# Mutating a nanobody against an anti-sigma factor antagonist

The starting design was a nanobody modelled against an anti-sigma factor antagonist from Spirochaetota. All structures and binding effects described here were computed, and none were measured.

Target: MEEVMGLQTEKKGDIVIIYLQGRLDVHKSLEVEQDINEIIEKGEKNIIFNLKELSYLSSSGLRVFIATLRKLKEINGLLKIAEIQANVAKIFKIVEFDDIFEMYNTTEEALKSF

Starting nanobody: QVQLQESGGGLVQAGGSLRLSCAASGSSIELMNMGWYRQAPGKQRELVAHSALNGRTTYADSVKGRFTISRDNAKNTVYLQMNSLKPEDTAVYYCNADYYDVGLEKYDYWGQGTQVTVSS

Backbone model:
Amino acid sequence: MEEVMGLQTEKKGDIVIIYLQGRLDVHKSLEVEQDINEIIEKGEKNIIFNLKELSYLSSSGLRVFIATLRKLKEINGLLKIAEIQANVAKIFKIVEFDDIFEMYNTTEEALKSF
Amino acid sequence: QVQLQESGGGLVQAGGSLRLSCAASGSSIELMNMGWYRQAPGKQRELVAHSALNGRTTYADSVKGRFTISRDNAKNTVYLQMNSLKPEDTAVYYCNADYYDVGLEKYDYWGQGTQVTVSS
Repeated sequence: MEEVMGLQTEKKGDIVIIYLQGRLDVHKSLEVEQDINEIIEKGEKNIIFNLKELSYLSSSGLRVFIATLRKLKEINGLLKIAEIQANVAKIFKIVEFDDIFEMYNTTEEALKSF
Repeated sequence: QVQLQESGGGLVQAGGSLRLSCAASGSSIELMNMGWYRQAPGKQRELVAHSALNGRTTYADSVKGRFTISRDNAKNTVYLQMNSLKPEDTAVYYCNADYYDVGLEKYDYWGQGTQVTVSS
């Protein structure tokens, strides 16, 4: 289990698992997005967002997901979502992110989908 | 400011085939949900086929097994292969695209439509 500038991460082969935890409000979202961009700029192309401990998501937090997806698409990388909580999944459904992101109930299923 | 241009419509005998094309400009289809809708005279526009950005495809029950939606990212084009056409498939077919920009604005675009007429 590793940390990149406050983000908890884990590497499994060529895949980086990034743990998004707590509340993604306006302030946290800016920090998280910068940390994610640095991970991608260091050459990581295959990312799982693990949302098991993500309890709150603002509009700024939603933009982190879109921005990361777009950045990875530019380099032929992949973004997958794992272990989304019901309250956050409800927000995803309202904004139709279930048509945009590949989502998995478990991190193991997400890992196998590569 | 995405623009969508449909082509490939026309008159075809029942049992025949057509392939519709939807050429997109202004943005990459790799960033968009893409769909085909149709509208017959006096009826509401209905979904025919949908290609979600995450790779999931969905079809109206009336066209399952006969129609296939596909993408060619290199040509920035979406296709609808229509086989075993029936008179009830007669309609104007519209291409649709939607996407989120980085500011989380959702944009929705429609082509002008292409007529498909299936004769008995």

Residues are numbered sequentially along each chain, without an antibody numbering scheme. All mutations were in the nanobody, and each design was compared with the best so far, called the working design.

The nanobody set all three binding loops against a largely helical surface. In CDR1, Leu31 rested on target Arg70 and Lys73. In CDR2, Ala52, Leu53, Asn54 and Arg56 gathered around target Asp99. In CDR3, Tyr100 lay against target Ile66, Val95, Phe97 and Ile100, Leu104 sat beside target Leu62, and Lys106 formed a salt bridge with target Glu96.

## Design 1: Asn54His

Asn54 lay along target residues Asp99 to Glu102 and hydrogen-bonded to the target backbone at Asp98, Asp99 and Phe101. Histidine here was predicted to be severely damaging, and no reliable complex emerged. Its larger ring probably could not reproduce the amide's hydrogen-bond geometry.

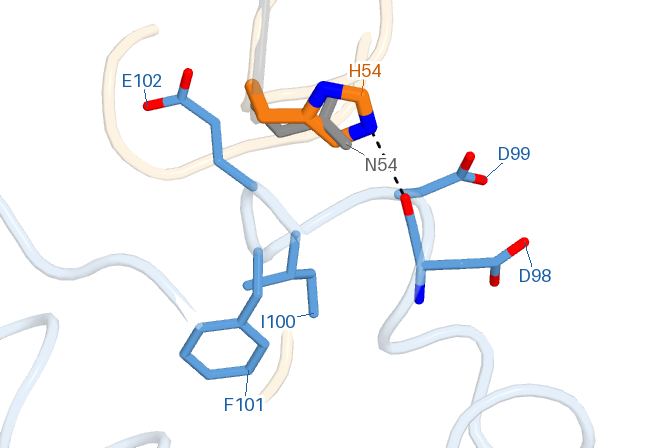
Asn54His near target Asp98 to Glu102, with the old side chain gray, the new one orange and target residues blue. Each close-up shows one of several predicted models, with close polar atoms joined by dashes; the text follows the consensus of the predictions, so the two can differ.

## Design 2: Leu53Ile/Asn54Met

Leu53 touched target Ile100 and, like Asn54, shared a backbone hydrogen bond with target Asp99. The modelled interaction became much weaker, leaving the nanobody's placement uncertain. Methionine's lack of a side-chain amide was a likely cause, although isoleucine may have contributed.

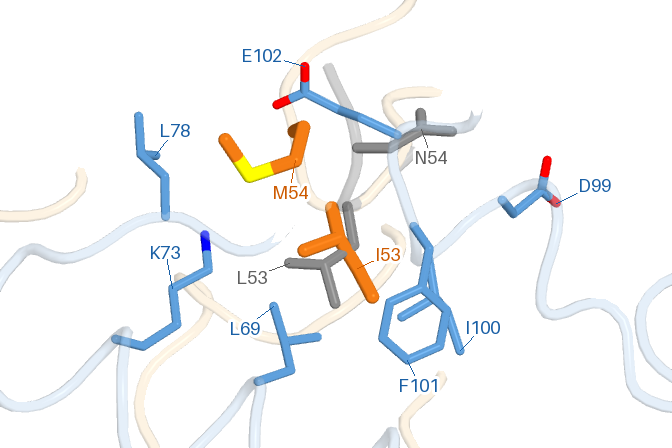
Leu53Ile/Asn54Met overlaid on the earlier pose, near target Leu69, Lys73 and Asp99 to Glu102.

## Design 3: Leu104Arg

Leu104 nestled against target Ser59, Leu62 and Arg63. With arginine, the nanobody was predicted to bind far more weakly, and its contacts could not be assigned. The mutation probably sacrificed nonpolar packing while bringing positive charge near target Arg63.

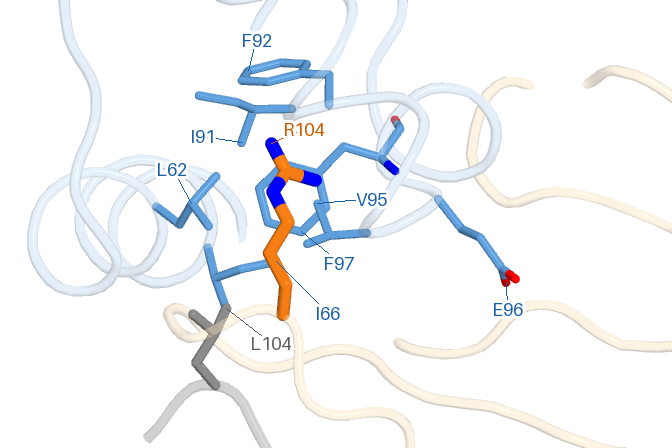
Leu104Arg overlaid on the earlier pose, near target Leu62, Ile66, Val95 and Phe97.

## Design 4: Leu104Asp

Aspartate replaced the same leucine beside target Ser59, Leu62 and Arg63. This was computed to be strongly unfavorable, with no dependable binding geometry. The failure of both charges suggested that the site needed leucine's hydrophobic bulk.

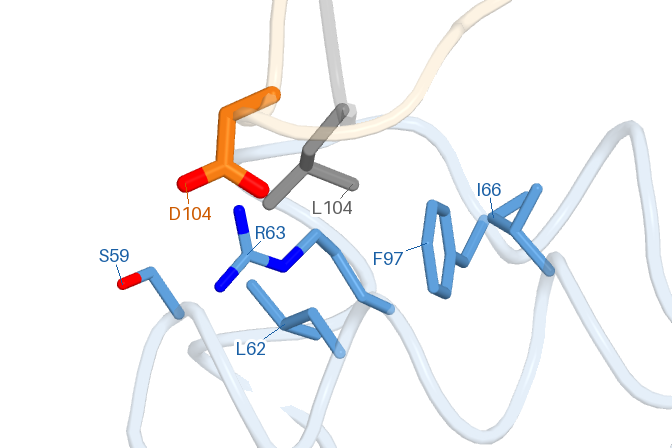
Leu104Asp overlaid on the earlier pose, near target Ser59, Leu62 and Arg63.

## Design 5: Asn54Thr/Leu104Arg

This pair changed the asparagine bonded to the target backbone and the leucine resting on target Leu62. It was predicted to be highly damaging and gave no trustworthy structure. Leu104Arg had been harmful alone, so threonine's own effect remained unknown.

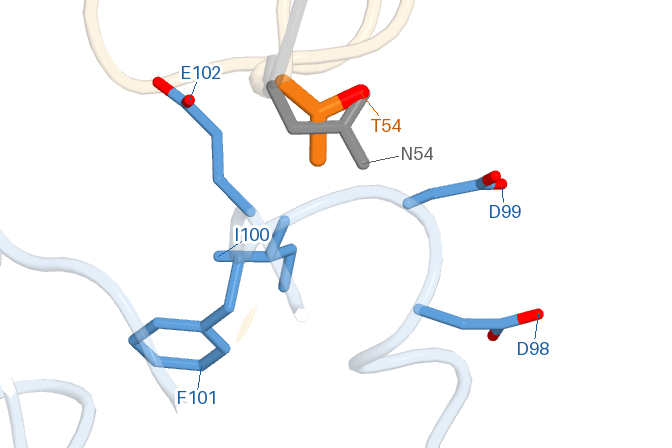
Asn54Thr overlaid on the earlier pose, near target Asp98 to Glu102.

## Design 6: Glu30Leu/Leu53Arg

Glu30 grazed target Lys73, while Leu53 met target Asp99 and Ile100. Predicted binding weakened sharply, and the complex was poorly defined. Removing an acid and adding a base near target Lys73 may have worsened the charge match.

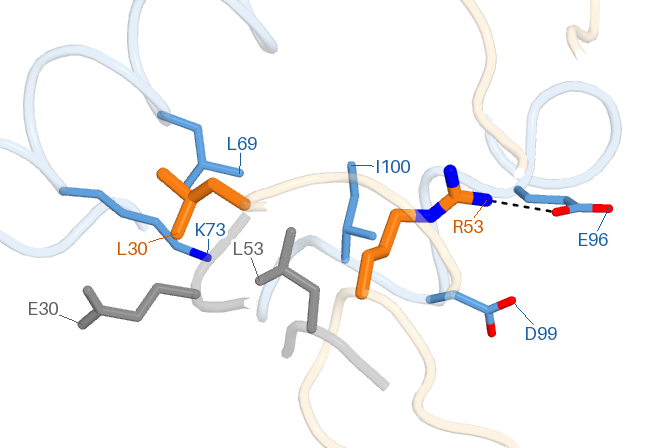
Glu30Leu/Leu53Arg with target Leu69, Lys73, Glu96, Asp99 and Ile100.

## Design 7: Ala52Gly/Val102Ile/Leu104Lys

Ala52 touched target Asp99, Val102 brushed target Arg63, Ile66 and Arg70, and Leu104 leaned on target Leu62. The combination was computed to be very unfavorable, with no credible placement. Another charge at position 104 could have explained this, masking the other mutations' effects.

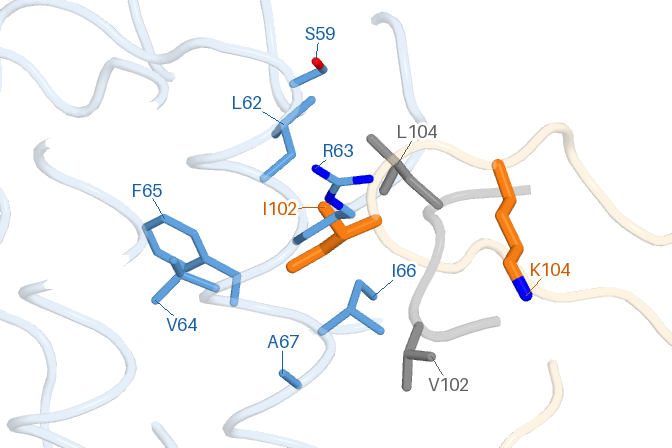
Val102Ile/Leu104Lys overlaid on the earlier pose, near target Ser59 and Leu62 to Ala67.

## Design 8: Tyr99Trp/Asp101Tyr

Nanobody Tyr99 and Asp101 both skimmed target Arg70, and Asp101 also brushed target Ile66. The mutant was predicted to bind much more weakly and could not be positioned reliably. Such light contacts did not explain the loss, though larger rings might have distorted CDR3.

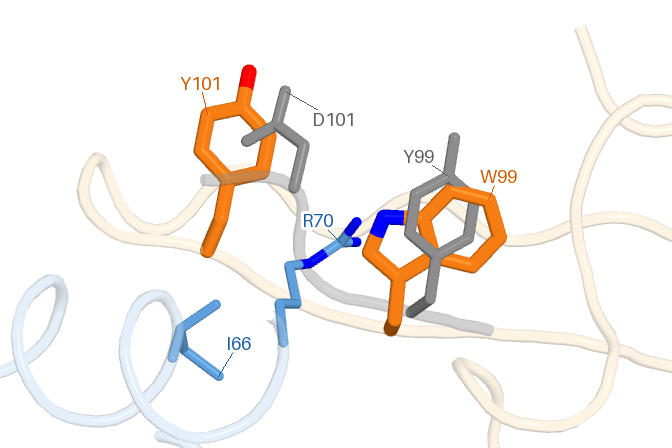
Tyr99Trp/Asp101Tyr overlaid on the earlier pose, near target Ile66 and Arg70.

## Design 9: Asn33Leu/Arg56Gly

Asn33 only just reached target Asp99 and Ile100, whereas Arg56 formed a salt bridge with that aspartate. The modelled interaction got far weaker, and no clear interface remained. Losing the bridge was a plausible cause, but the two mutations were not separated.

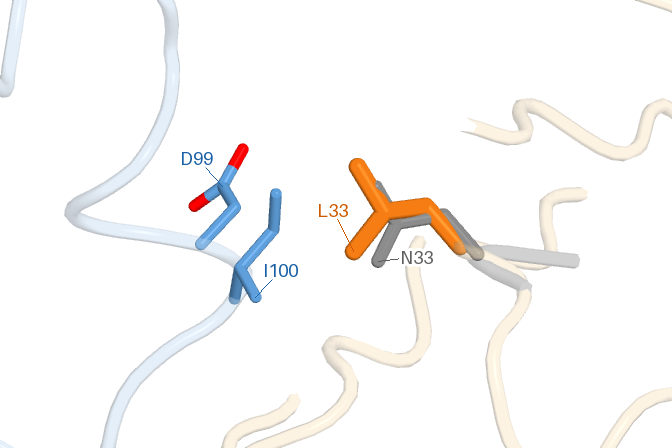
Asn33Leu with target Asp99 and Ile100.

## Design 10: Ala52Leu/Leu53Ile

Ala52 and Leu53 sat against target Asp99 and Ile100, respectively. Their replacement was predicted to be severely damaging, so the starting sequence remained the working design. No convincing complex formed in the model, perhaps because leucine at position 52 crowded target Asp99.

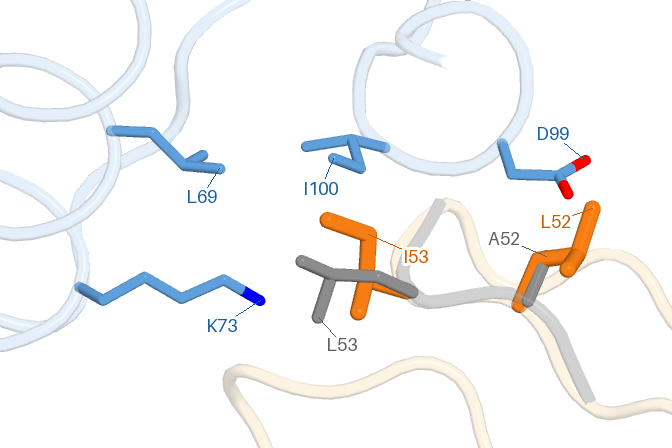
Ala52Leu/Leu53Ile overlaid on the earlier pose, near target Leu69, Lys73, Asp99 and Ile100.

## Design 11: Asn33Leu/Asp98His/Asp108Glu

Asn33 lightly touched target Asp99 and Ile100, and nanobody Asp98 and Asp108 had no persistent target partners. The trio was predicted to be advantageous, and all three mutations entered the working design.

Leu33 now packed against target Glu96, Asp99 and Ile100, His98 hydrogen-bonded to target Glu96, and Glu108 made no lasting contact. Elsewhere, Glu30 gained a salt bridge to target Lys73, and Arg56 gained one to target Asp98. Asn54 lost its packing on target Ile100, and Tyr100 let go of target Val95.

Fuller packing and the removal of a negative charge near target Glu96 probably helped, although no single mutation could be credited. Leu33's presence here also pointed to Arg56Gly as the likelier problem in design 9.

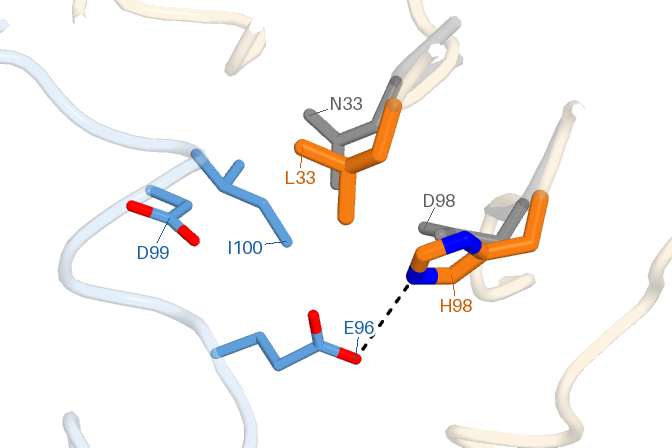
Asn33Leu/Asp98His with target Glu96, Asp99 and Ile100.

## Design 12: Ala52Ile

Ala52 lay against target Asp99. Isoleucine was computed to be strongly unfavorable and left the binding mode unresolved. Together with design 10, this suggested too little room for a bulky side chain.

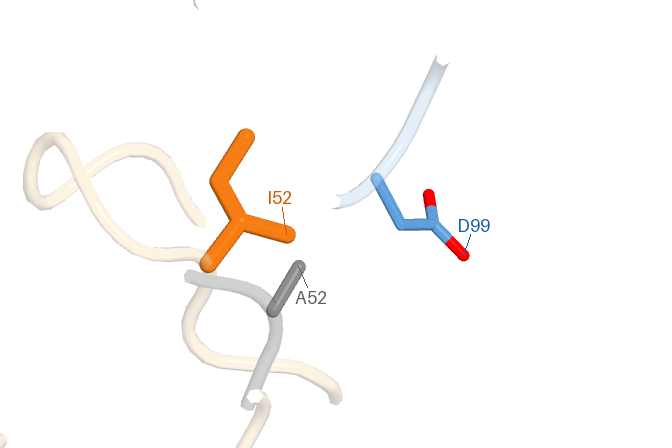
Ala52Ile with target Asp99.

## Design 13: Gly103Asp

Gly103 had no consistent contact with the target. With aspartate, the nanobody was predicted to bind more tightly, and the mutation was kept. Asp103 formed a salt bridge with target Arg63, while His98 gained packing against target Glu96. The new charge pair was the likely source of the gain.

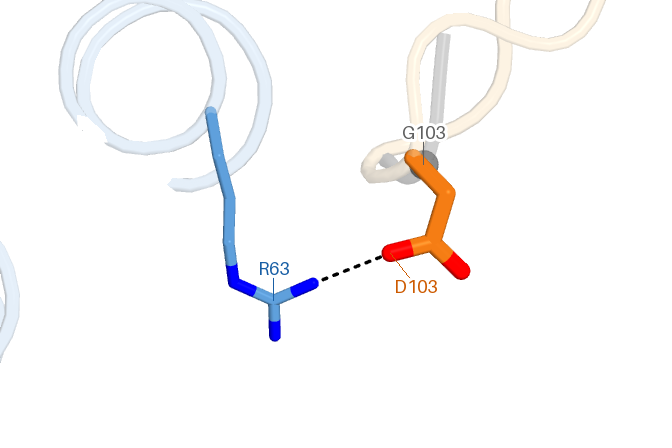
Gly103Asp with target Arg63.

## Design 14: Arg56Gly/Asp103Ile

Arg56 and Asp103 made salt bridges with target Asp99 and Arg63, respectively. The modelled interaction got weaker, and the working design stayed unchanged. Neither replacement held a steady contact, and Val102 lost its packing against target Arg63 and Ile66. Removing both bridges probably accounted for the decline, in unknown shares.

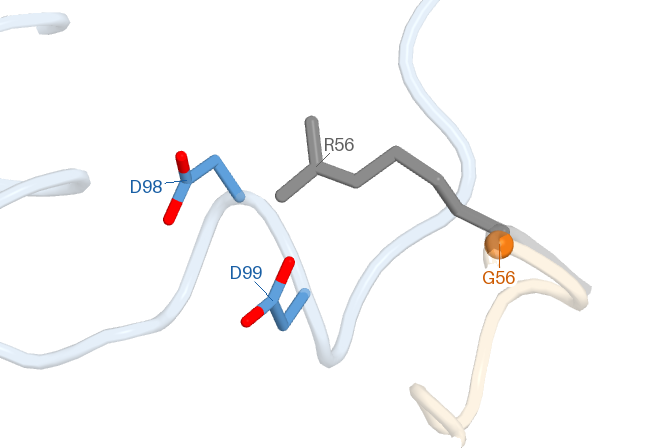
Arg56Gly with target Asp98 and Asp99.

## Design 15: Ala52Gly/Leu53Ser

Ala52 rested on target Asp99, while Leu53 bonded to that residue's backbone and touched target Ile100. The pair was computed to be favorable and joined the working design.

Gly52 only grazed target Asp99, and Ser53 kept the backbone hydrogen bond without leucine's packing. His50 now reached target Asp99, and Asn54 regained target Ile100. Smaller residues may have let CDR2 settle closer, though neither was tested alone.

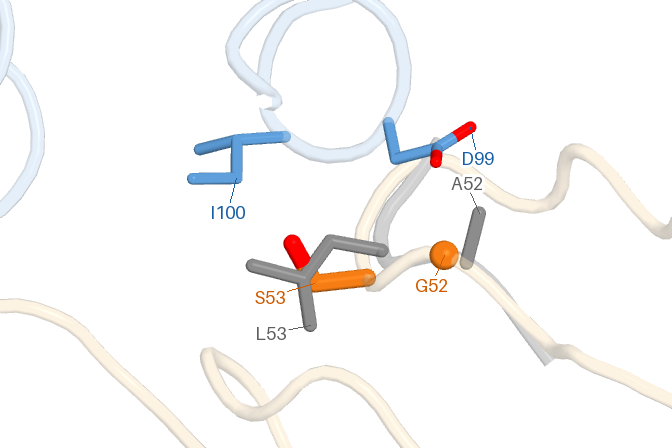
Ala52Gly/Leu53Ser with target Asp99 and Ile100.

## Design 16: Leu31Lys/Gly52Thr/Arg56Asn

Leu31 lay against target Leu69 and Lys73, Gly52 skimmed target Asp99, and Arg56 paired with that same acid. This set was predicted to be highly damaging and was dropped. The complex could not be modelled with confidence. Repulsion from target Lys73, crowding at position 52 and the lost salt bridge were all possible causes.

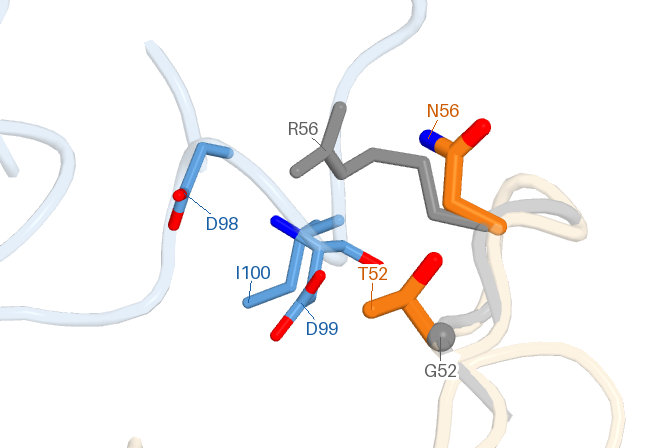
Gly52Thr/Arg56Asn overlaid on the earlier pose, near target Asp98, Asp99 and Ile100.

## The final design

Design 15 was the best overall, carrying Asn33Leu/Ala52Gly/Leu53Ser/Asp98His/Gly103Asp/Asp108Glu. It had a confidently modelled interface and was predicted to bind far more tightly than the starting nanobody.

Final nanobody: QVQLQESGGGLVQAGGSLRLSCAASGSSIELMLMGWYRQAPGKQRELVAHSGSNGRTTYADSVKGRFTISRDNAKNTVYLQMNSLKPEDTAVYYCNAHYYDVDLEKYEYWGQGTQVTVSS

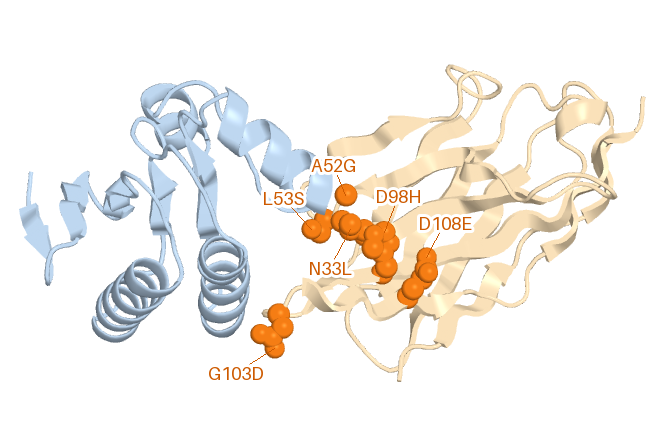
The final complex, with the target pale blue, the nanobody pale orange and side chains that differ from the start as orange spheres.

## What this target wants from a binder

The predictions favored a compact CDR2 fitted around target Asp99, with an asparagine at 54 to bond to the target backbone and an arginine at 56 for the salt bridge. Small residues at 52 and 53 were favored as a pair.

In CDR3, they favored an acid at 103 facing target Arg63, the only gain traced to a single mutation. Beside it, hydrophobic Leu104 ended up against target Leu62 and Phe97, and Val102 against target Arg63, Ile66 and Ala67. His98 and Tyr100 supplied hydrogen bonds to target Glu96. CDR1 added nonpolar packing through Leu31 and Leu33, plus a salt bridge from Glu30 to target Lys73, although these contributions were never isolated.

The clearest things to avoid, by these predictions, were charge at binder position 104, bulk at 52 and replacement of Asn54. Losing Arg56 or enlarging binder residues 99 and 101 was also disfavored, on evidence from combined mutations only.